# Recognizing a helical surface on a DUF721 domain

The target, a bacterial DUF721 domain-containing protein, presents helices on which leucine, isoleucine and valine lie among charged and polar side chains. A binder must shield the hydrophobic groups from water while leaving their polar neighbours solvated or suitably paired.

Target: MRKKNTELLSDVIRQVLREHHLDRPLNEKRLIESWPLVLGTNIMQYTSELVVKNRILYVTLTSSVLRHDLFMSREEIKKSLNDRVGVEVIVDIVFK

Starting design, a 93-residue minibinder: SLEEKIARLYKEAIDLLYELMGVLSKAERGELPWKAAVDVAQKTVDTVEELIRQVIRSGNAEEEVRRLKAHLTILKQIRDILAQRWREQLAAQ

A model of the two together, with the target as the first chain:
């Protein structure tokens, strides 16, 4: 009885995501939430803006030294962010 | 009984999700404000939170609790997306 209800609840949640095209914004939100998880919570002190647009993560940083260091590691950061979400959300990161 | 309360909470959560789909369709067409969708999403979150509490009380349900907590996370994320749409709607006025 309860196992059937658990499966039905799961199915209806998936239906909401599918019918109203919420999968993409959900995955983008999860990727943005992963930013401090991948780079450490202290990164948020230096991150003034995070947005995903057209499969590109735009990161605005308030430290030019940090911006340079993260740019040099951008492929590793991209992979880590996508891996935490479990799908390839972004194909590139742009540092501002 | 506890089992009857749990069954009722499952049904209520499922009914709220069907209501949410109806409200989402109307909000997407501009027939309702996004606030209406946020309100239904929040009620769904509250219902699943109560469902989790009652399932924990039933005992020996660790896998069910884990699955419900995963659902709760998704539902909160949906609510937050809809809340952002509401904020954008207000900013455009």
């Amino acid at each position: 009885m309860r196992k059937k209800n658990t499966e039905l609840l799961s199915d209806v949640i998936r239906q909401v995501l599918r019918e109203h095209h919420l999968d993409r914004p959900l995955n983008e939100k999860r990727l943005i939430e992963s930013w401090p998880l991948v780079l450490g919570t202290n990164i948020m002190q230096y991150t003034s803006e995070l947005v995903v647009k057209n499969r590109i993560l735009y990161v605005t940083l308030t430290s030019s030294v940090l911006r340079h260091d993260l740019f040099m590691s951008r492929e590793e950061i991209k992979k880590s962010l996508n891996d935490r979400v479990g799908v390839e959300v972004i194909v590139d990161i742009v540092f501002k | 009984s506890l089992e009857e309360k749990i069954a009722r909470l499952y049904k209520e959560a499922i009914d709220l999700l069907y209501e949410l789909m109806g409200v989402l369709s109307k909000a997407e067409r501009g027939e309702l404000p996004w606030k209406a969708a946020v309100d239904v999403a929040q009620k769904t979150v509250d219902t699943v939170e109560e469902l989790i509490r009652q399932v924990i009380r039933s005992g020996n349900a660790e896998e069910e609790v884990r699955r419900l907590k995963a659902h709760l996370t998704i539902l909160k994320q949906i609510r937050d997306i809809l809340a952002q749409r509401w904020r954008e709607q207000l900013a455009a006025q």

Binder helix 1 runs along the target from Arg2 to His20. Helix 3 lies alongside and reaches target Glu33, while helix 2 offers a hydrogen bond to target Arg2. All structures and binding outcomes here are computational estimates, and none has been measured. Each step mutates the running best, initially the starting design, and only improvements are kept.

## Step 1: S25N+E64D

In simulations, S25N+E64D is predicted to bind far less favorably than the starting design. Binder Glu64 forms a salt bridge with target Arg2, which the shorter aspartate loses. Binder Ser25 only grazes target His20, whereas Asn25 hydrogen-bonds to target Arg14 in a different binding pose. Either mutation could drive the rearrangement.

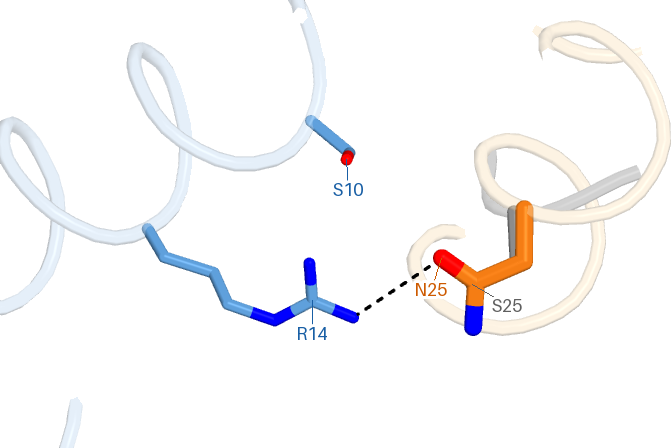
S25N near target Ser10 and Arg14, with the old binder overlaid on the new pose (old side chain gray, new orange, target blue). These views use one predicted model apiece and draw its polar contacts as dashes; the text goes by what most predictions agree on, which may be fewer bonds.

## Step 2: E28I+L68F

With E28I+L68F, the binder is expected to bind less tightly. Ile28 still touches target His20 but cannot form glutamate's hydrogen bond. Phe68 gains contact with target Thr6 and Leu9, while binder Tyr10 leaves Thr6 and bonds to the target backbone, suggesting that the new ring crowds an occupied site.

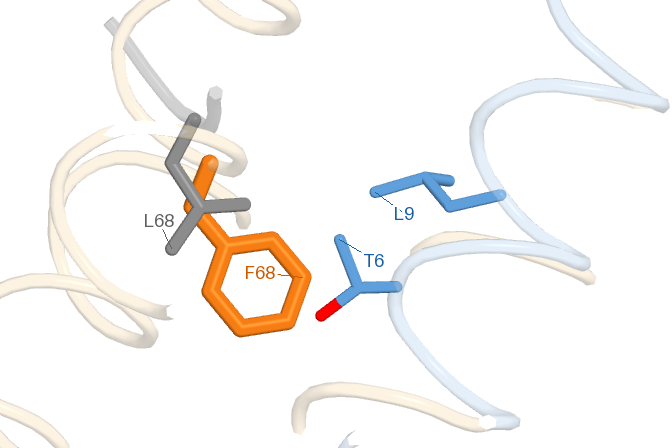
L68F beside target Thr6 and Leu9.

## Step 3: R67V+L82F

Calculations indicate that R67V+L82F favors complex formation, and it becomes the running best. On helix 3, Val67 gives up arginine's salt bridge to target Glu7, while Phe82 reaches target Leu22 from a position that had no lasting contact. Binder His71 gains a hydrogen bond to target Ser10, although binder Leu75 and Ile78 lose some packing. Covering Leu22 may outweigh the losses, but neither mutation is tested alone.

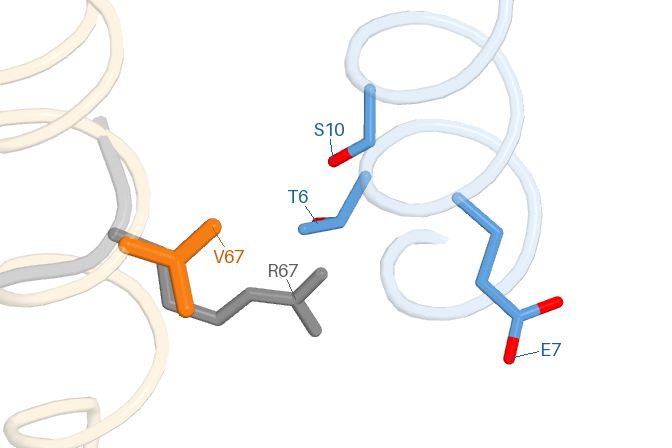
R67V with target Thr6, Glu7 and Ser10.

## Step 4: E50D

The modelled E50D variant binds far less favorably than the running best. Neither acid at this helix 2 position steadily touches the target. Yet the pose shifts, binder Glu3 and Ile6 leave target Arg2, and binder Tyr10 loses its hydrogen bond to target Thr6. Local contacts do not explain the shift.

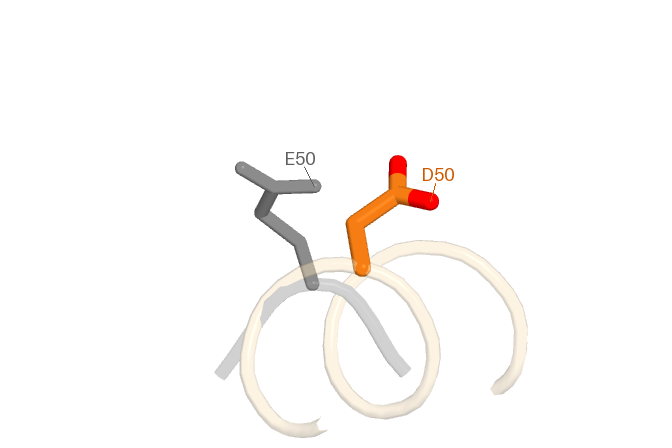
E50D, with the old binder overlaid on the new pose and no target residue close enough to draw.

## Step 5: Y10L

With Y10L, binding is expected to be about as tight, and tyrosine stays. On helix 1, Tyr10 spans target Asn5, Thr6 and Leu9 and hydrogen-bonds to Thr6. Leucine keeps only the Asn5 contact, so the ring and hydroxyl seem less important than their reach suggests.

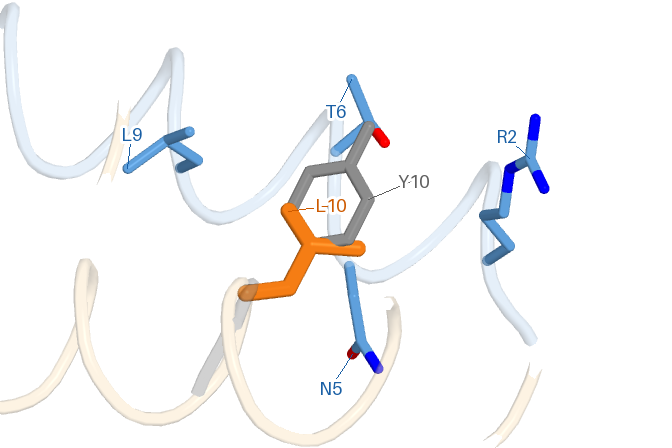
Y10L among target Arg2, Asn5, Thr6 and Leu9.

## Step 6: A7G+L24F

Calculations indicate that A7G+L24F strongly disfavors the complex. Binder position 7 remains marginal to target Asn5. Phe24 keeps leucine's contact with target His20 and adds Leu22, but binder Met21 and Glu28 lose their hydrogen bonds to His20. The ring may disturb that polar arrangement, and glycine may loosen helix 1.

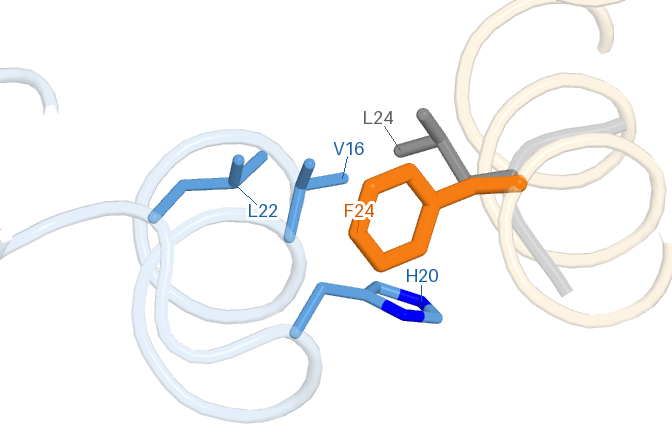
L24F beside target Val16, His20 and Leu22.

## Step 7: I78L

In simulations, I78L is predicted to bind more favorably, and it becomes the running best. On helix 3, Ile78 only brushes a hydrophobic cluster on the target, whereas Leu78 settles against two of its members, Leu17 and Leu22. Binder Ile74 meanwhile loses contact with target Leu17. The exchanged residues are isomers, so the gain probably comes from shape, with the branch moved one carbon outward.

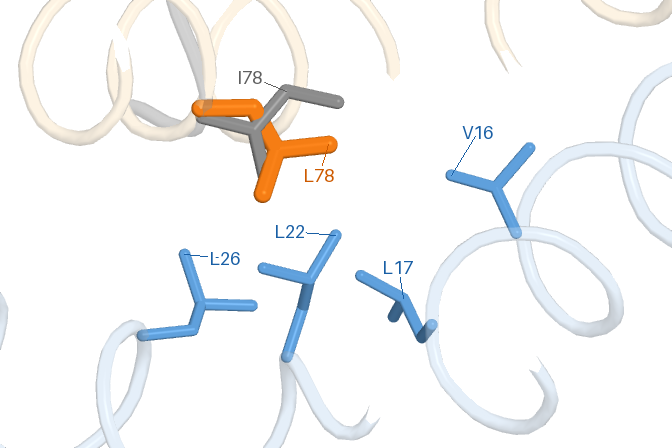
I78L among target Val16, Leu17, Leu22 and Leu26.

## Step 8: Y18I+F82V

With Y18I+F82V, the binder is expected to bind much less tightly. Both mutations replace rings with smaller, β-branched side chains. Ile18 scarcely reaches target Val12, where tyrosine rested, and Val82 loses target Leu22. Hydrogen bonds to target Ser10 and Arg30 also disappear. Poorer hydrophobic coverage is a plausible cause.

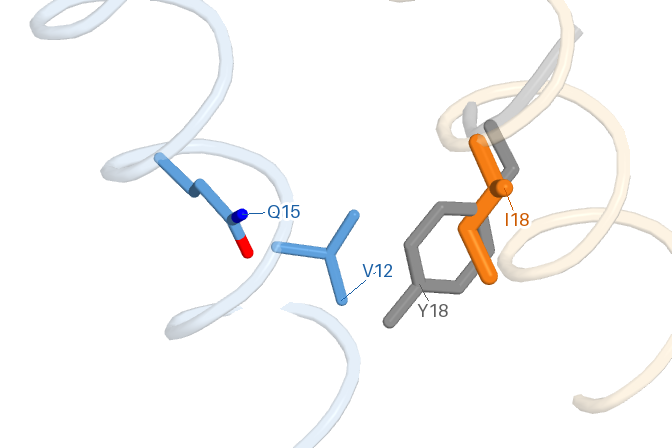
Y18I near target Val12 and Gln15.

## Step 9: E28R

Calculations find E28R roughly neutral, so it is not kept. Like glutamate, Arg28 hydrogen-bonds to target His20, and it also reaches the backbone of target Glu19. Hydrogen bonding appears to matter more than the sign of the charge at this end of helix 1.

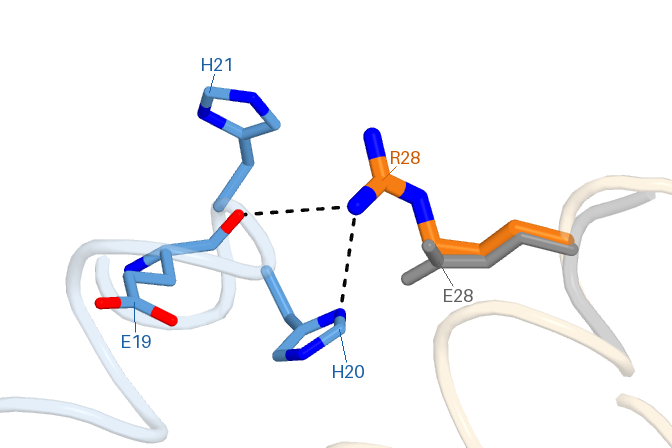
E28R with target Glu19, His20 and His21.

## Step 10: I6F+F82Y

The I6F+F82Y variant is computed to bind far less favorably than the running best. Binder position 6 still lies against target Arg2, and position 82 against target Leu22, so the contacts offer no explanation. Extra bulk at the first site or a partly buried hydroxyl at the second could be responsible.

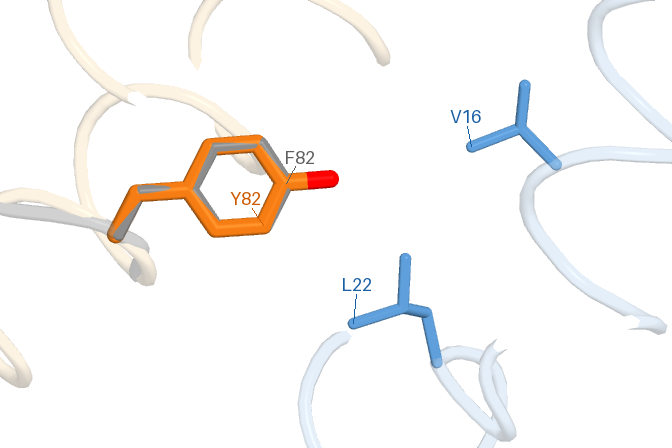
F82Y beside target Val16 and Leu22.

## Step 11: R85W

With R85W, predicted affinity is about the same, and arginine stays. On helix 3, Arg85 skims target Leu22 and Pro25, while tryptophan lies against both. Binder Ile81 also gains contact with target Lys29. More hydrophobic surface here apparently adds little, perhaps because binder Leu78 and Phe82 already cover Leu22.

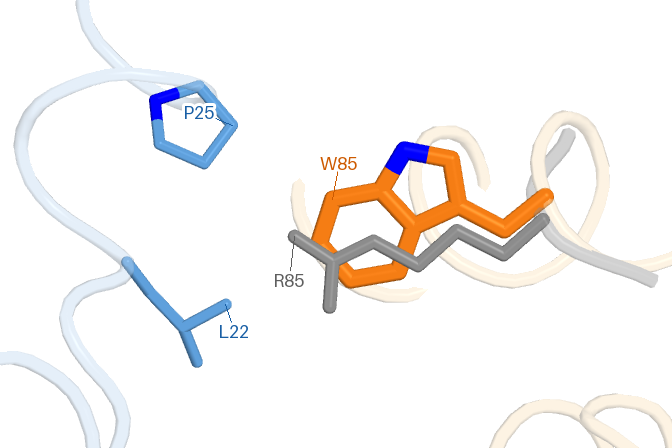
R85W with target Leu22 and Pro25.

## Step 12: Q77M+L78P

Calculations indicate that Q77M+L78P strongly disfavors association. Met77 touches target Leu26 and Arg30 but lacks glutamine's hydrogen bonds to Arg30 and Glu33. Pro78 largely withdraws from target Leu17 and Leu22. Proline also has no backbone amide hydrogen and may distort helix 3, so polar pairing, packing and helical geometry could all suffer.

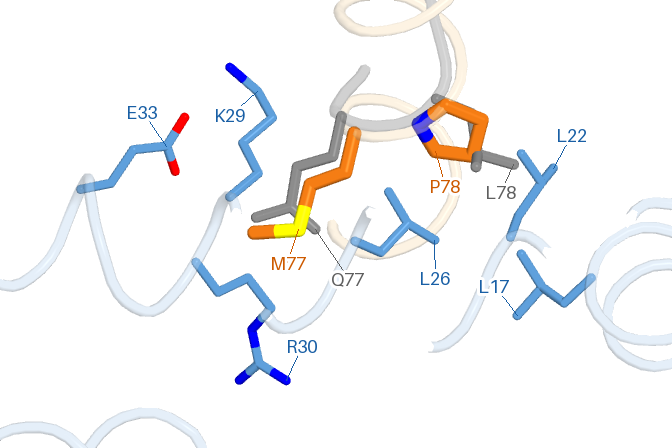
Q77M+L78P with target Leu17, Leu22, Leu26, Lys29, Arg30 and Glu33.

## Step 13: M21A+F82S

In simulations, M21A+F82S is predicted to bind far less favorably than the running best. Ala21 preserves the backbone hydrogen bond to target His20 but loses methionine's contact with target Gln15 and Val16. The small, polar Ser82 no longer reaches target Leu22. Both helices thus surrender nonpolar contact, which likely explains the decline.

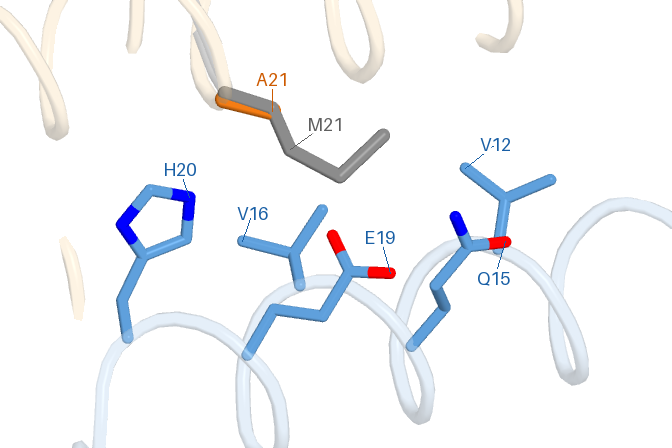
M21A near target Val12, Gln15, Val16, Glu19 and His20.

## Step 14: Y18F

With Y18F, the binder is expected to bind about as tightly, leaving the running best unchanged. Either ring on helix 1 rests against target Val12, which suggests that the hydroxyl is dispensable.

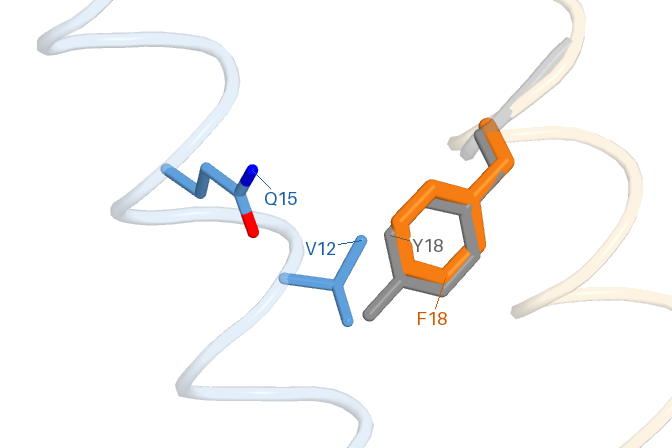
Y18F near target Val12 and Gln15.

## Step 15: H71D

Calculations find H71D roughly neutral, and histidine stays. Asp71 keeps the hydrogen bond to target Ser10 and contact with Ile13, but loses Leu9. Binder Val67 and Leu75 now meet target Thr6 and Ile13, respectively, possibly compensating for the missing ring.

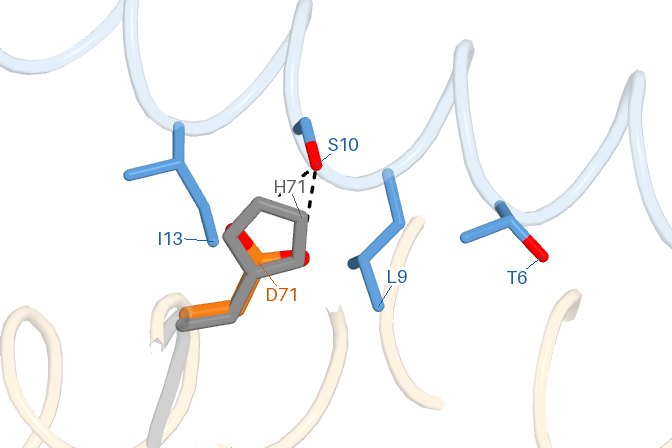
H71D among target Thr6, Leu9, Ser10 and Ile13.

## Step 16: S25T

The modelled S25T variant binds about as favorably as the running best and is not kept. Serine and threonine alike make only glancing contact from helix 1 with target His20, so the added methyl group seems to find little to cover.

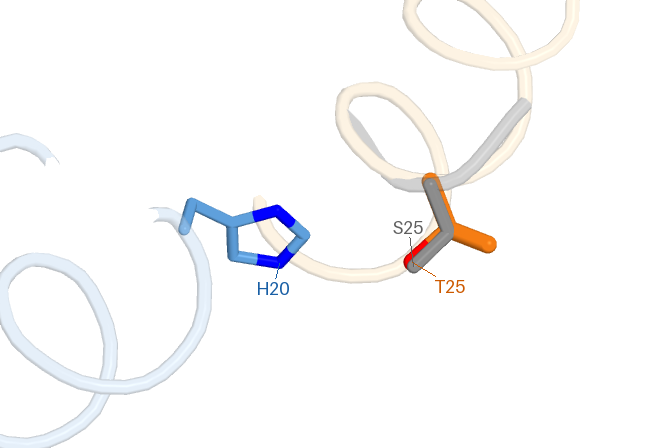
S25T beside target His20.

## What the target asks of a binder

The best design carries R67V+I78L+L82F. It is predicted to bind far better than the start, with a confidently modelled interface.

Final design: SLEEKIARLYKEAIDLLYELMGVLSKAERGELPWKAAVDVAQKTVDTVEELIRQVIRSGNAEEEVRVLKAHLTILKQLRDIFAQRWREQLAAQ

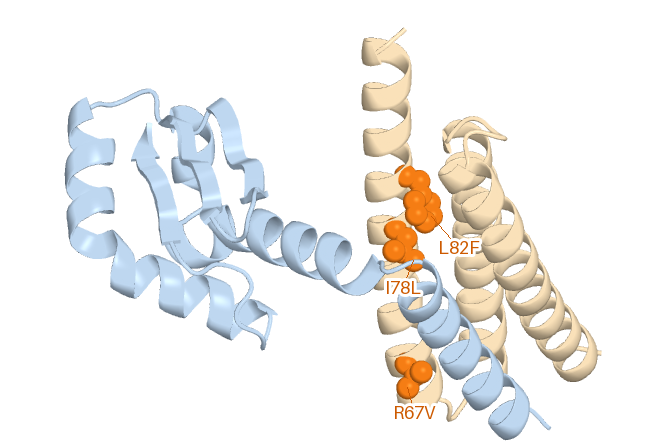
The final complex, with the target pale blue, the binder pale orange and the side chains of R67V+I78L+L82F as orange spheres.

The predictions favor hydrophobic coverage from two helices. On binder helix 1, Ile14, Leu17, a ring at 18 and the long Met21 follow the target from Leu8 to Val16. On helix 3, Leu78 and Phe82 converge on target Leu22. Leucine at 78 is the only gain isolated by a single mutation. Every replacement of Phe82 fares much worse, though always alongside another change.

Around this core, the favored models keep polar partners: binder Glu3 and Glu64 for target Arg2, a hydrogen-bonding side chain at 28 for target His20, another at 71 for target Ser10, and binder Gln77 and Asp80 for target Lys29, Arg30 and Glu33. Binder positions 10, 25 and 85 each tolerate a replacement without benefit.

The predictions argue against shrinking the core side chains and, less conclusively, against glycine or proline within the helices. They give no general reward for added bulk, and they can heavily penalize even a conservative mutation away from the interface, such as E50D.